Substitutions in a minibinder designed against cyanophycinase

The binder covered a surface of Pedobacter cyanophycinase formed by β-strands and their connecting loops, where exposed backbone and hydrophobic side chains lay among polar and charged groups. In the starting model, the 69-residue binder paired its first strand with a target strand and laid a helix alongside.

Target sequence: GTSAGAAVMSKYMITGEQLLGDTTYHATFDKLWNGNVEFEEGMGLVESVIIDQHFMKRSRYNRLLSALNAHPDFDCIGIDEDTAIIIHGKTVKVAGTSQVLRIADPVNLKTDKSHLIKMDGLKFSIYTPGDQFKLK

Starting binder sequence: MSDEDDQFDVVINQKGSSQRLRVYRVYPRESGDDGDVDFDINFPDVDPELQEYVIAELREFIREQRRRR

Backbone model:
């Protein structure tokens, strides 16, 4: 479960709840459905960013992709365990021991009749400690 | 003059939680090369090894960003 210390500093925080289909027994998102991800507003450290934690360890790819579908003009960033990002303006530096993933700029983003998310590609970046990148 | 030019925020994931930390003071480093900086930041409940990794990257990042002004 999410603790109070998991308050994400992004504009929106992924709650982990699924809003569509059968939510019973889902540790991760089962499907990439439009409208399936639930958000709460975060403290807004950066206005156009959604940050998820424990990303690689919990295999949270599906919920981060769902977040990108909900806010396709955002940077969606997954930060793994024992890893940090340092933010100054629009510049981000990766610190710690593991990876940071960034997804953005989905191509031909669409929803089919069954609420399934589809896209023809996206910007997908993997960073390690010492790397830097710019937010949109 | 702007305090925002020295605003550096850190988001750290450890032990099942995520924390936001802020550098609240940047000043010249007494024992470093000209232009080197030091800084103040609190690491509540963060393992010392992770702190050292973050401090090293933060020092280099602050120096780089101040140079680009």
């Amino acid at each position: 479960g999410t603790s109070a210390g998991a308050a994400v500093m992004s504009k929106y925080m992924i709650t982990g709840e699924q809003l569509l289909g059968d939510t019973t027994y889902h540790a991760t998102f089962d499907k990439l459905w439009n409208g399936n991800v639930e958000f709460e507003e975060g403290m807004g450290l950066v206005e156009s960013v959604i940050i998820d934690q424990h990303f690689m360890k919990r295999s949270r790819y599906n919920r981060l992709l769902s977040a990108l579908n909900a806010h396709p003009d955002f940077d969606c960033i997954g930060i793994d365990e024992d890893t940090a990002i340092i933010i100054h303006g629009k510049t981000v530096k990766v610190a710690g021991t593991s990876q940071v993933l960034r997804i953005a700029d989905p191509v031909n983003l669409k929803t089919d009749k069954s609420h399934l998310i589809k896209m023809d590609g996206l910007k997908f970046s993997i960073y390690t400690p010492g790397d830097q990148f710019k937010l949109k | 003059m702007s305090d925002e030019d020295d605003q550096f925020d850190v988001v750290i994931n450890q032990k099942g939680s995520s924390q936001r930390l802020r550098v609240y003071r940047v000043y010249p480093r007494e024992s470093g090369d000209d232009g080197d900086v030091d800084f103040d930041i609190n690491f509540p409940d963060v393992d010392p090894e992770l702190q050292e990794y973050v401090i090293a990257e933060l020092r280099e990042f602050i120096r780089e960003q101040r140079r680009r002004r």

All structures and binding outcomes were computational estimates, and none was measured. Each variant was made from the reference, the best binder up to that point, and compared with it.

With valine 54 changed to glutamine, the binder was predicted to underperform the reference. Val54, on the helix, had lightly touched target Ala84, Ile86 and Ala95. Glutamine made only glancing contacts, now extending to target Asp82, Thr83 and Gly96, and binder Tyr53 lost its packing on target Thr97. A polar amide probably suited this largely nonpolar patch poorly.

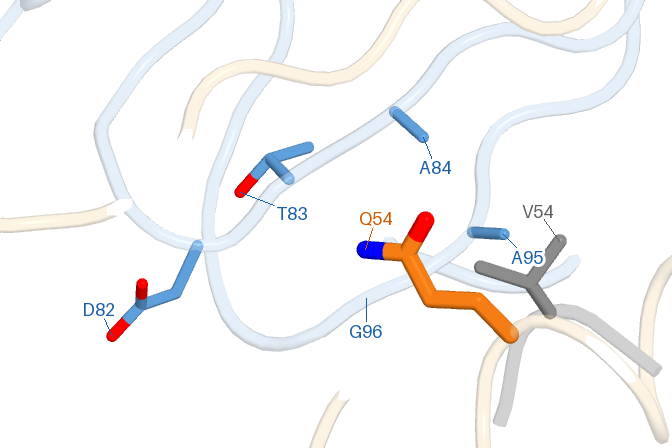
Valine 54 to glutamine near target Asp82, Ala84 and Ala95, with the old side chain gray, the new one orange and target residues blue. The close-ups each come from a single predicted structure, whose polar contacts are dashed; the text counts only contacts that most of the models share.

The predicted effect of changing aspartate 9 to glutamate was neutral. Either residue in this first-strand position formed a backbone hydrogen bond with target Ile87, an interaction that need not depend on side-chain length. The reference was retained.

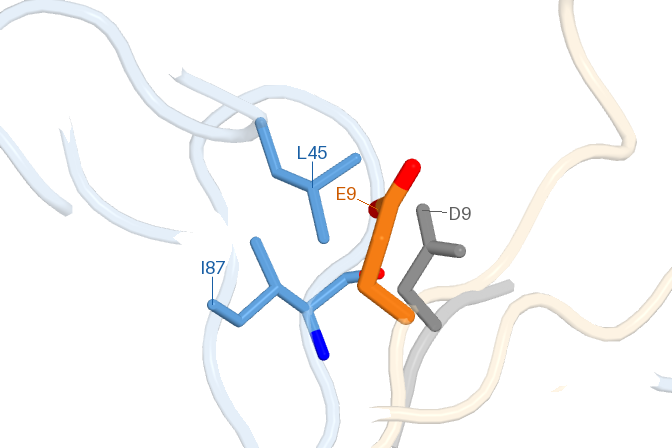
Aspartate 9 to glutamate near target Leu45 and Ile87.

Where aspartate 5 became histidine, phenylalanine 8 proline, aspartate 9 asparagine and valine 10 methionine, predicted affinity fell sharply. His5 lost the loop's backbone hydrogen bond to target His88, although positions 8 to 10 kept their main partners. Proline lacks a backbone NH and may have strained the strand, but no substitution was isolated.

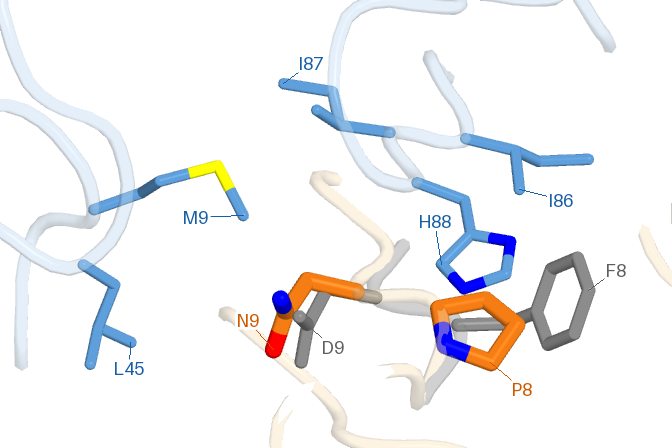
Aspartate 9 to asparagine and phenylalanine 8 to proline near target Ile86, Ile87 and His88.

Incorporating a change of glutamate 57 to lysine greatly reduced predicted affinity. From the helix, Glu57 had packed against target Lys93 and Ala95 and formed a salt bridge with the former. Lys57 retained only the Ala95 contact. Replacing an attractive charge pair with neighboring positive charges was the likely cause.

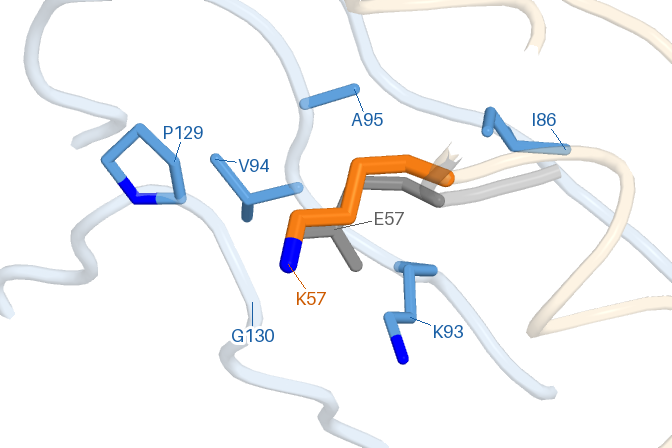
Glutamate 57 to lysine near target Lys93 and Ala95.

Introduced together, aspartate 6 to alanine, valine 11 to asparagine, glutamate 57 to proline and leucine 58 to glutamate severely impaired modelled binding. The binder could not be placed reliably, so its new contacts were unknown. Val11 had packed on target Met9, Ile79 and Ile85, and Leu58 on target Ile86. Polar replacements there, loss of the salt bridge and a proline within the helix were all plausible liabilities.

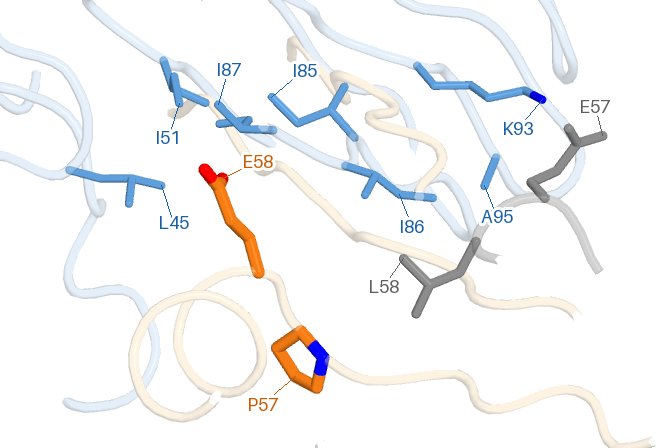
Glutamate 57 to proline and leucine 58 to glutamate, overlaid on the earlier pose near target Ile86 and Lys93.

When phenylalanine 8 was changed to glutamine, serine 17 to leucine, arginine 20 to phenylalanine and glutamate 57 to tryptophan, the reference was predicted to be much the better binder. Again no dependable pose emerged. The original residues had contacted target His88, His54, Met9 and Lys93, respectively. Tryptophan could not supply the charge of Glu57, although the other substitutions may also have contributed.

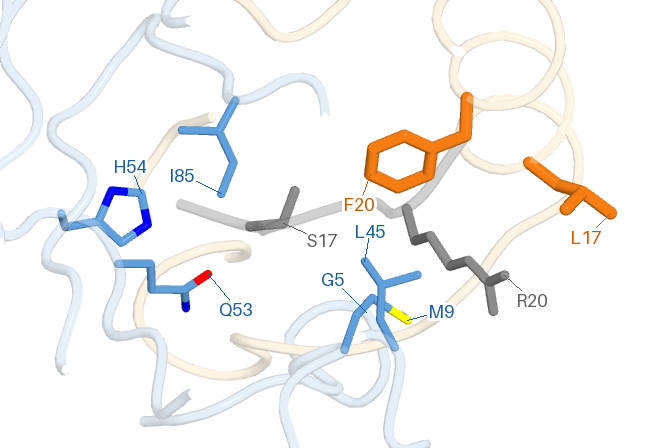
Arginine 20 to phenylalanine and serine 17 to leucine, overlaid on the earlier pose near target Met9, Gln53 and His54.

Carrying aspartate 9 to glycine, serine 18 to alanine, glutamate 60 to alanine and phenylalanine 61 to isoleucine, the binder was expected to fall short of the reference. Phe61 had spanned target Ile86, His88, Thr91, Lys93 and Gln132, whereas isoleucine packed only on Lys93. Ala18 also lost serine's contacts with target Gln53, while Gly9 kept its backbone pairing. Reduced coverage at either 18 or 61 could have mattered.

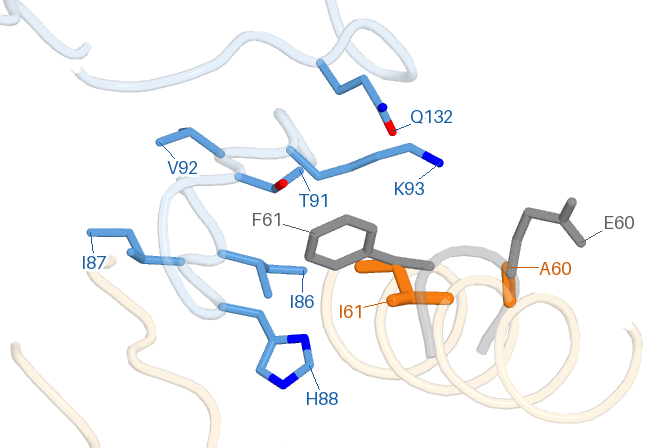
Phenylalanine 61 to isoleucine and glutamate 60 to alanine near target His88, Lys93 and Gln132.

The combined effect of phenylalanine 8 to asparagine, isoleucine 12 to leucine, phenylalanine 61 to serine and glutamate 64 to phenylalanine was a large reduction in predicted binding. Asn8 and Leu12 kept their predecessors' partners, but Ser61 merely grazed target Lys93, and Phe64 lost the hydrogen bond to target Gln132. The damage therefore seemed to lie mainly along the helix.

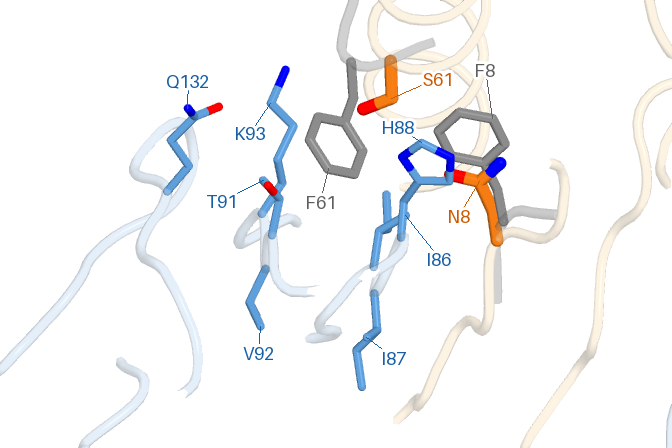
Phenylalanine 61 to serine and phenylalanine 8 to asparagine near target Ile86, His88 and Lys93.

Where glutamate 4 became threonine, phenylalanine 8 tyrosine, valine 10 threonine and leucine 58 phenylalanine, predicted affinity was preserved. Tyr8 packed on target Ile86 as well as His88, and Phe58 maintained the Ile86 contact, while Thr10 touched that residue more lightly than valine had. Small gains and losses may have cancelled, and the substitutions were not adopted.

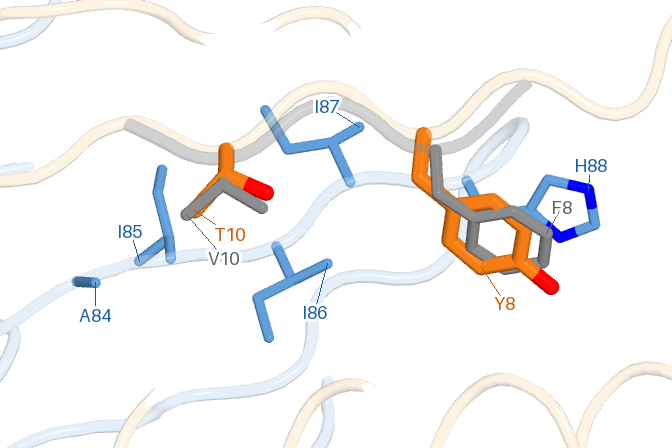
Phenylalanine 8 to tyrosine and valine 10 to threonine near target Ile86 and His88.

Incorporating serine 18 to leucine raised predicted affinity. This second-strand position gave up a backbone hydrogen bond to target Gln53 but still packed against it, and binder Asn13 shifted its packing from Gln53 to target Asp80 and Glu81. The larger nonpolar side chain probably covered this edge of the site better. This variant became the reference.

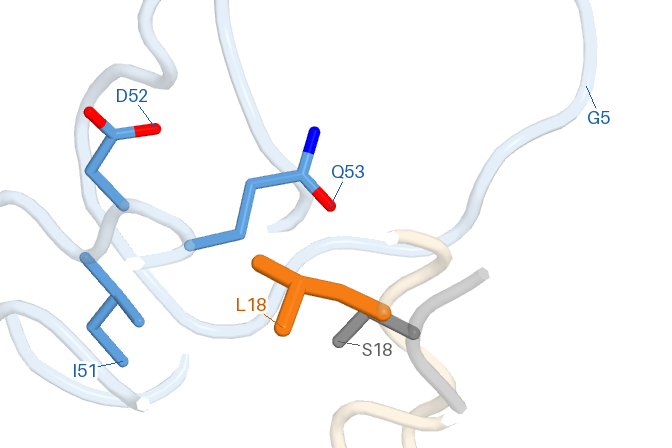
Serine 18 to leucine near target Ile51, Asp52 and Gln53.

Swapped into the new reference, phenylalanine 8 to alanine impaired modelled binding. The ring had rested against target His88, whereas the methyl group only brushed target Ile86 and Ile87. Position 8 thus appeared to need enough bulk to reach the histidine.

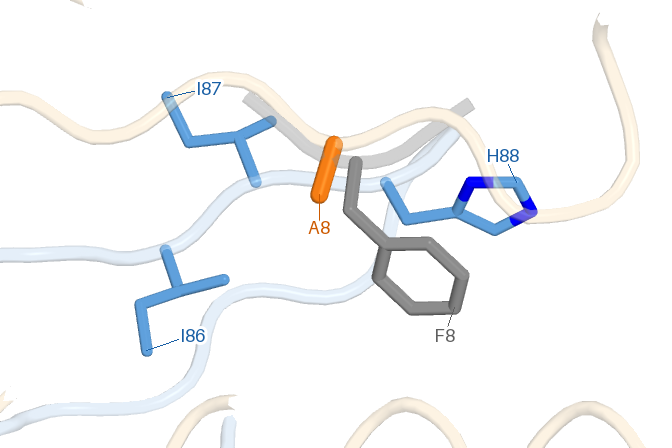
Phenylalanine 8 to alanine near target Ile86, Ile87 and His88.

When phenylalanine 8 was changed to tyrosine, aspartate 9 to leucine, valine 10 to tyrosine and lysine 15 to asparagine, the reference was predicted to bind far better. The pose shifted: backbone pairing with target Ile87 passed from binder position 9 to 10, and that with target Ile85 from 11 to 12. Tyr8 now scarcely reached target His88. The strand had apparently slipped out of register, which new hydrogen bonds from Asn15 did not offset.

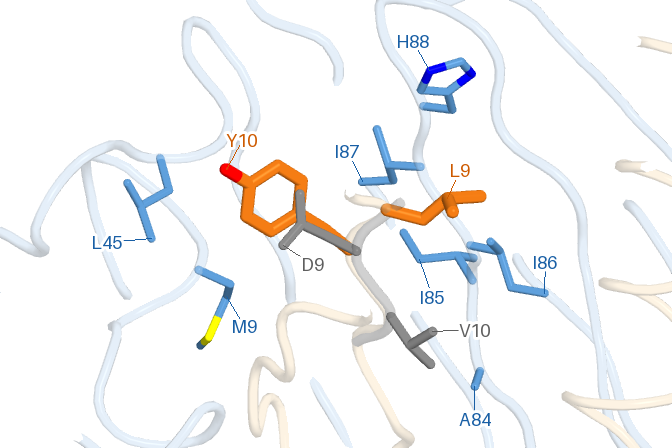
Valine 10 to tyrosine and aspartate 9 to leucine near target Ile85, Ile86 and Ile87.

With phenylalanine 8 changed to tyrosine, tyrosine 24 to glutamate, tyrosine 53 to arginine and valine 54 to isoleucine, the binder was predicted to outbind the reference. Ile54 packed on target Ala84, which valine had only grazed. Tyr8 kept the contact with target His88 and Arg53 those with target Gly96 and Thr97, while position 24 had no stable contact before or after. Better nonpolar filling at 54 was a plausible but unisolated explanation. All four substitutions entered the reference.

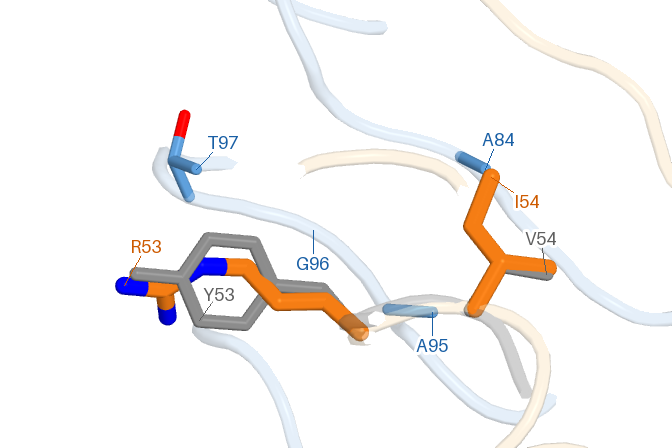
Tyrosine 53 to arginine and valine 54 to isoleucine near target Ala84, Gly96 and Thr97.

The predicted effect of aspartate 5 to arginine, serine 17 to leucine, glutamate 57 to leucine and leucine 58 to isoleucine was a steep decline in binding. Leu57 packed on target Ile86, Lys93 and Ala95 but could form no salt bridge. Ile58 loosened its contact with target Ile86, and Arg53 left target Gly96 and Thr97. As with the other replacements of Glu57, the missing negative charge probably contributed.

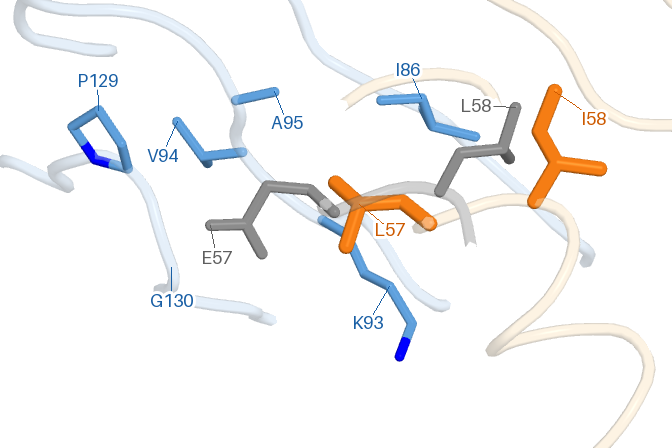
Glutamate 57 to leucine and leucine 58 to isoleucine near target Ile86, Lys93 and Ala95.

Where phenylalanine 61 alone became valine, predicted affinity dropped. Valine kept contact with target Ile86 and Lys93 but did not reach His88, Thr91 or Gln132, and binder Glu64 lost its hydrogen bond to Gln132. Consistent with the isoleucine and serine variants, the site appeared to favor a broad ring.

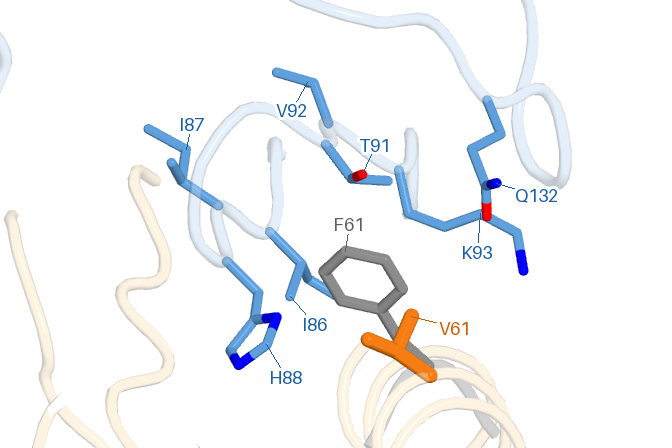
Phenylalanine 61 to valine near target Ile86, His88, Thr91, Lys93 and Gln132.

Incorporating lysine 15 to aspartate, arginine 20 to proline, arginine 22 to leucine and glutamine 65 to glutamate reduced predicted affinity. Asp15 gained a backbone hydrogen bond to target Glu81 but brought a like charge close to it. Pro20 exchanged packing on target Leu45 for Gly5 and Met9, while Glu65 preserved the contacts with target His88. Repulsion and a proline in the second strand were both possible causes.

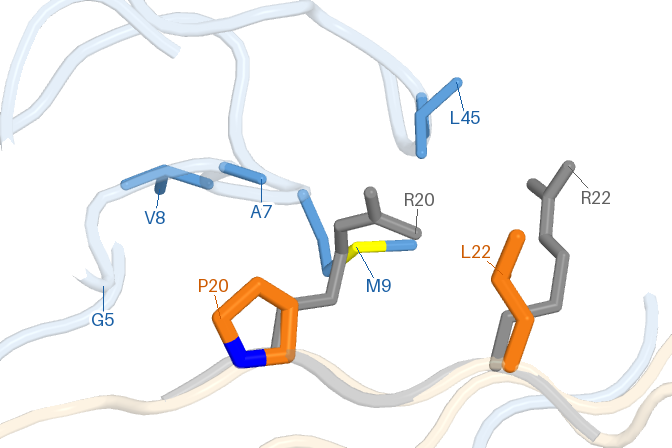
Arginine 20 to proline and arginine 22 to leucine near target Gly5, Met9 and Leu45.

Introduced into the reference, asparagine 13 to aspartate, arginine 20 to methionine, arginine 22 to alanine and leucine 50 to methionine weakened modelled binding. Asp13 kept its backbone pairing with target Asp82 and Thr83 but traded hydrogen bonds to the Ile79 and Asp80 backbone for bonds to His54 and Glu81. Met20 left target Leu45, and Met50 broadened its packing. The contacts did not clearly explain the loss, although a carboxylate may have been unwelcome beside this acidic loop.

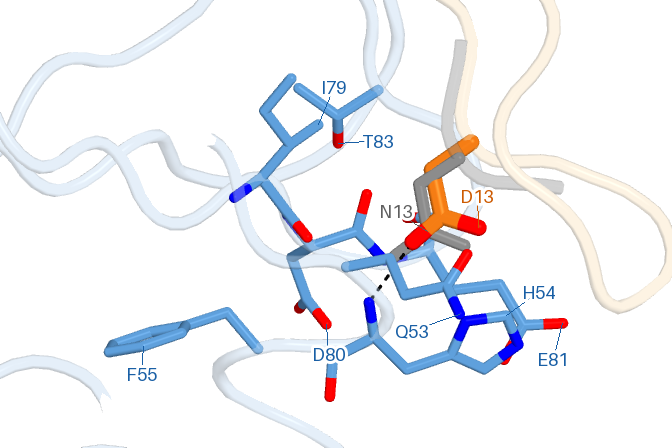
Asparagine 13 to aspartate near target His54, Ile79, Asp80 and Glu81.

The best design overall therefore carried Tyr8, Leu18, Glu24, Arg53 and Ile54. It had a confidently modelled interface and was predicted to bind far better than the starting design.

Final binder sequence: MSDEDDQYDVVINQKGSLQRLRVERVYPRESGDDGDVDFDINFPDVDPELQERIIAELREFIREQRRRR

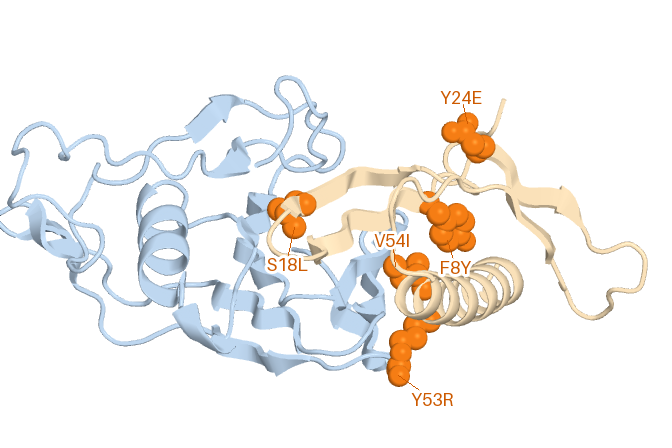
The final complex, with the target pale blue, the binder pale orange and side chains differing from the start as orange spheres.

Taken together, the predictions favored a binder strand paired in register with target Asp82 to Ile87, with nonpolar residues at 10 to 12 and an aromatic residue at 8 against target His88. On the helix, they favored glutamate at 57 opposite target Lys93, phenylalanine at 61, and hydrophobic side chains at 54 and 58 over target Ala84 and Ile86. Leucine was preferred to serine at 18, beside target Ile51 to Gln53. The clearest things to avoid were a positive charge at 57, smaller side chains at 8 or 61, and a polar amide at 54. Prolines in the strands or helix, and added negative charge near target Asp80 to Asp82, also appeared unfavorable, although these were tested only in combination with other substitutions.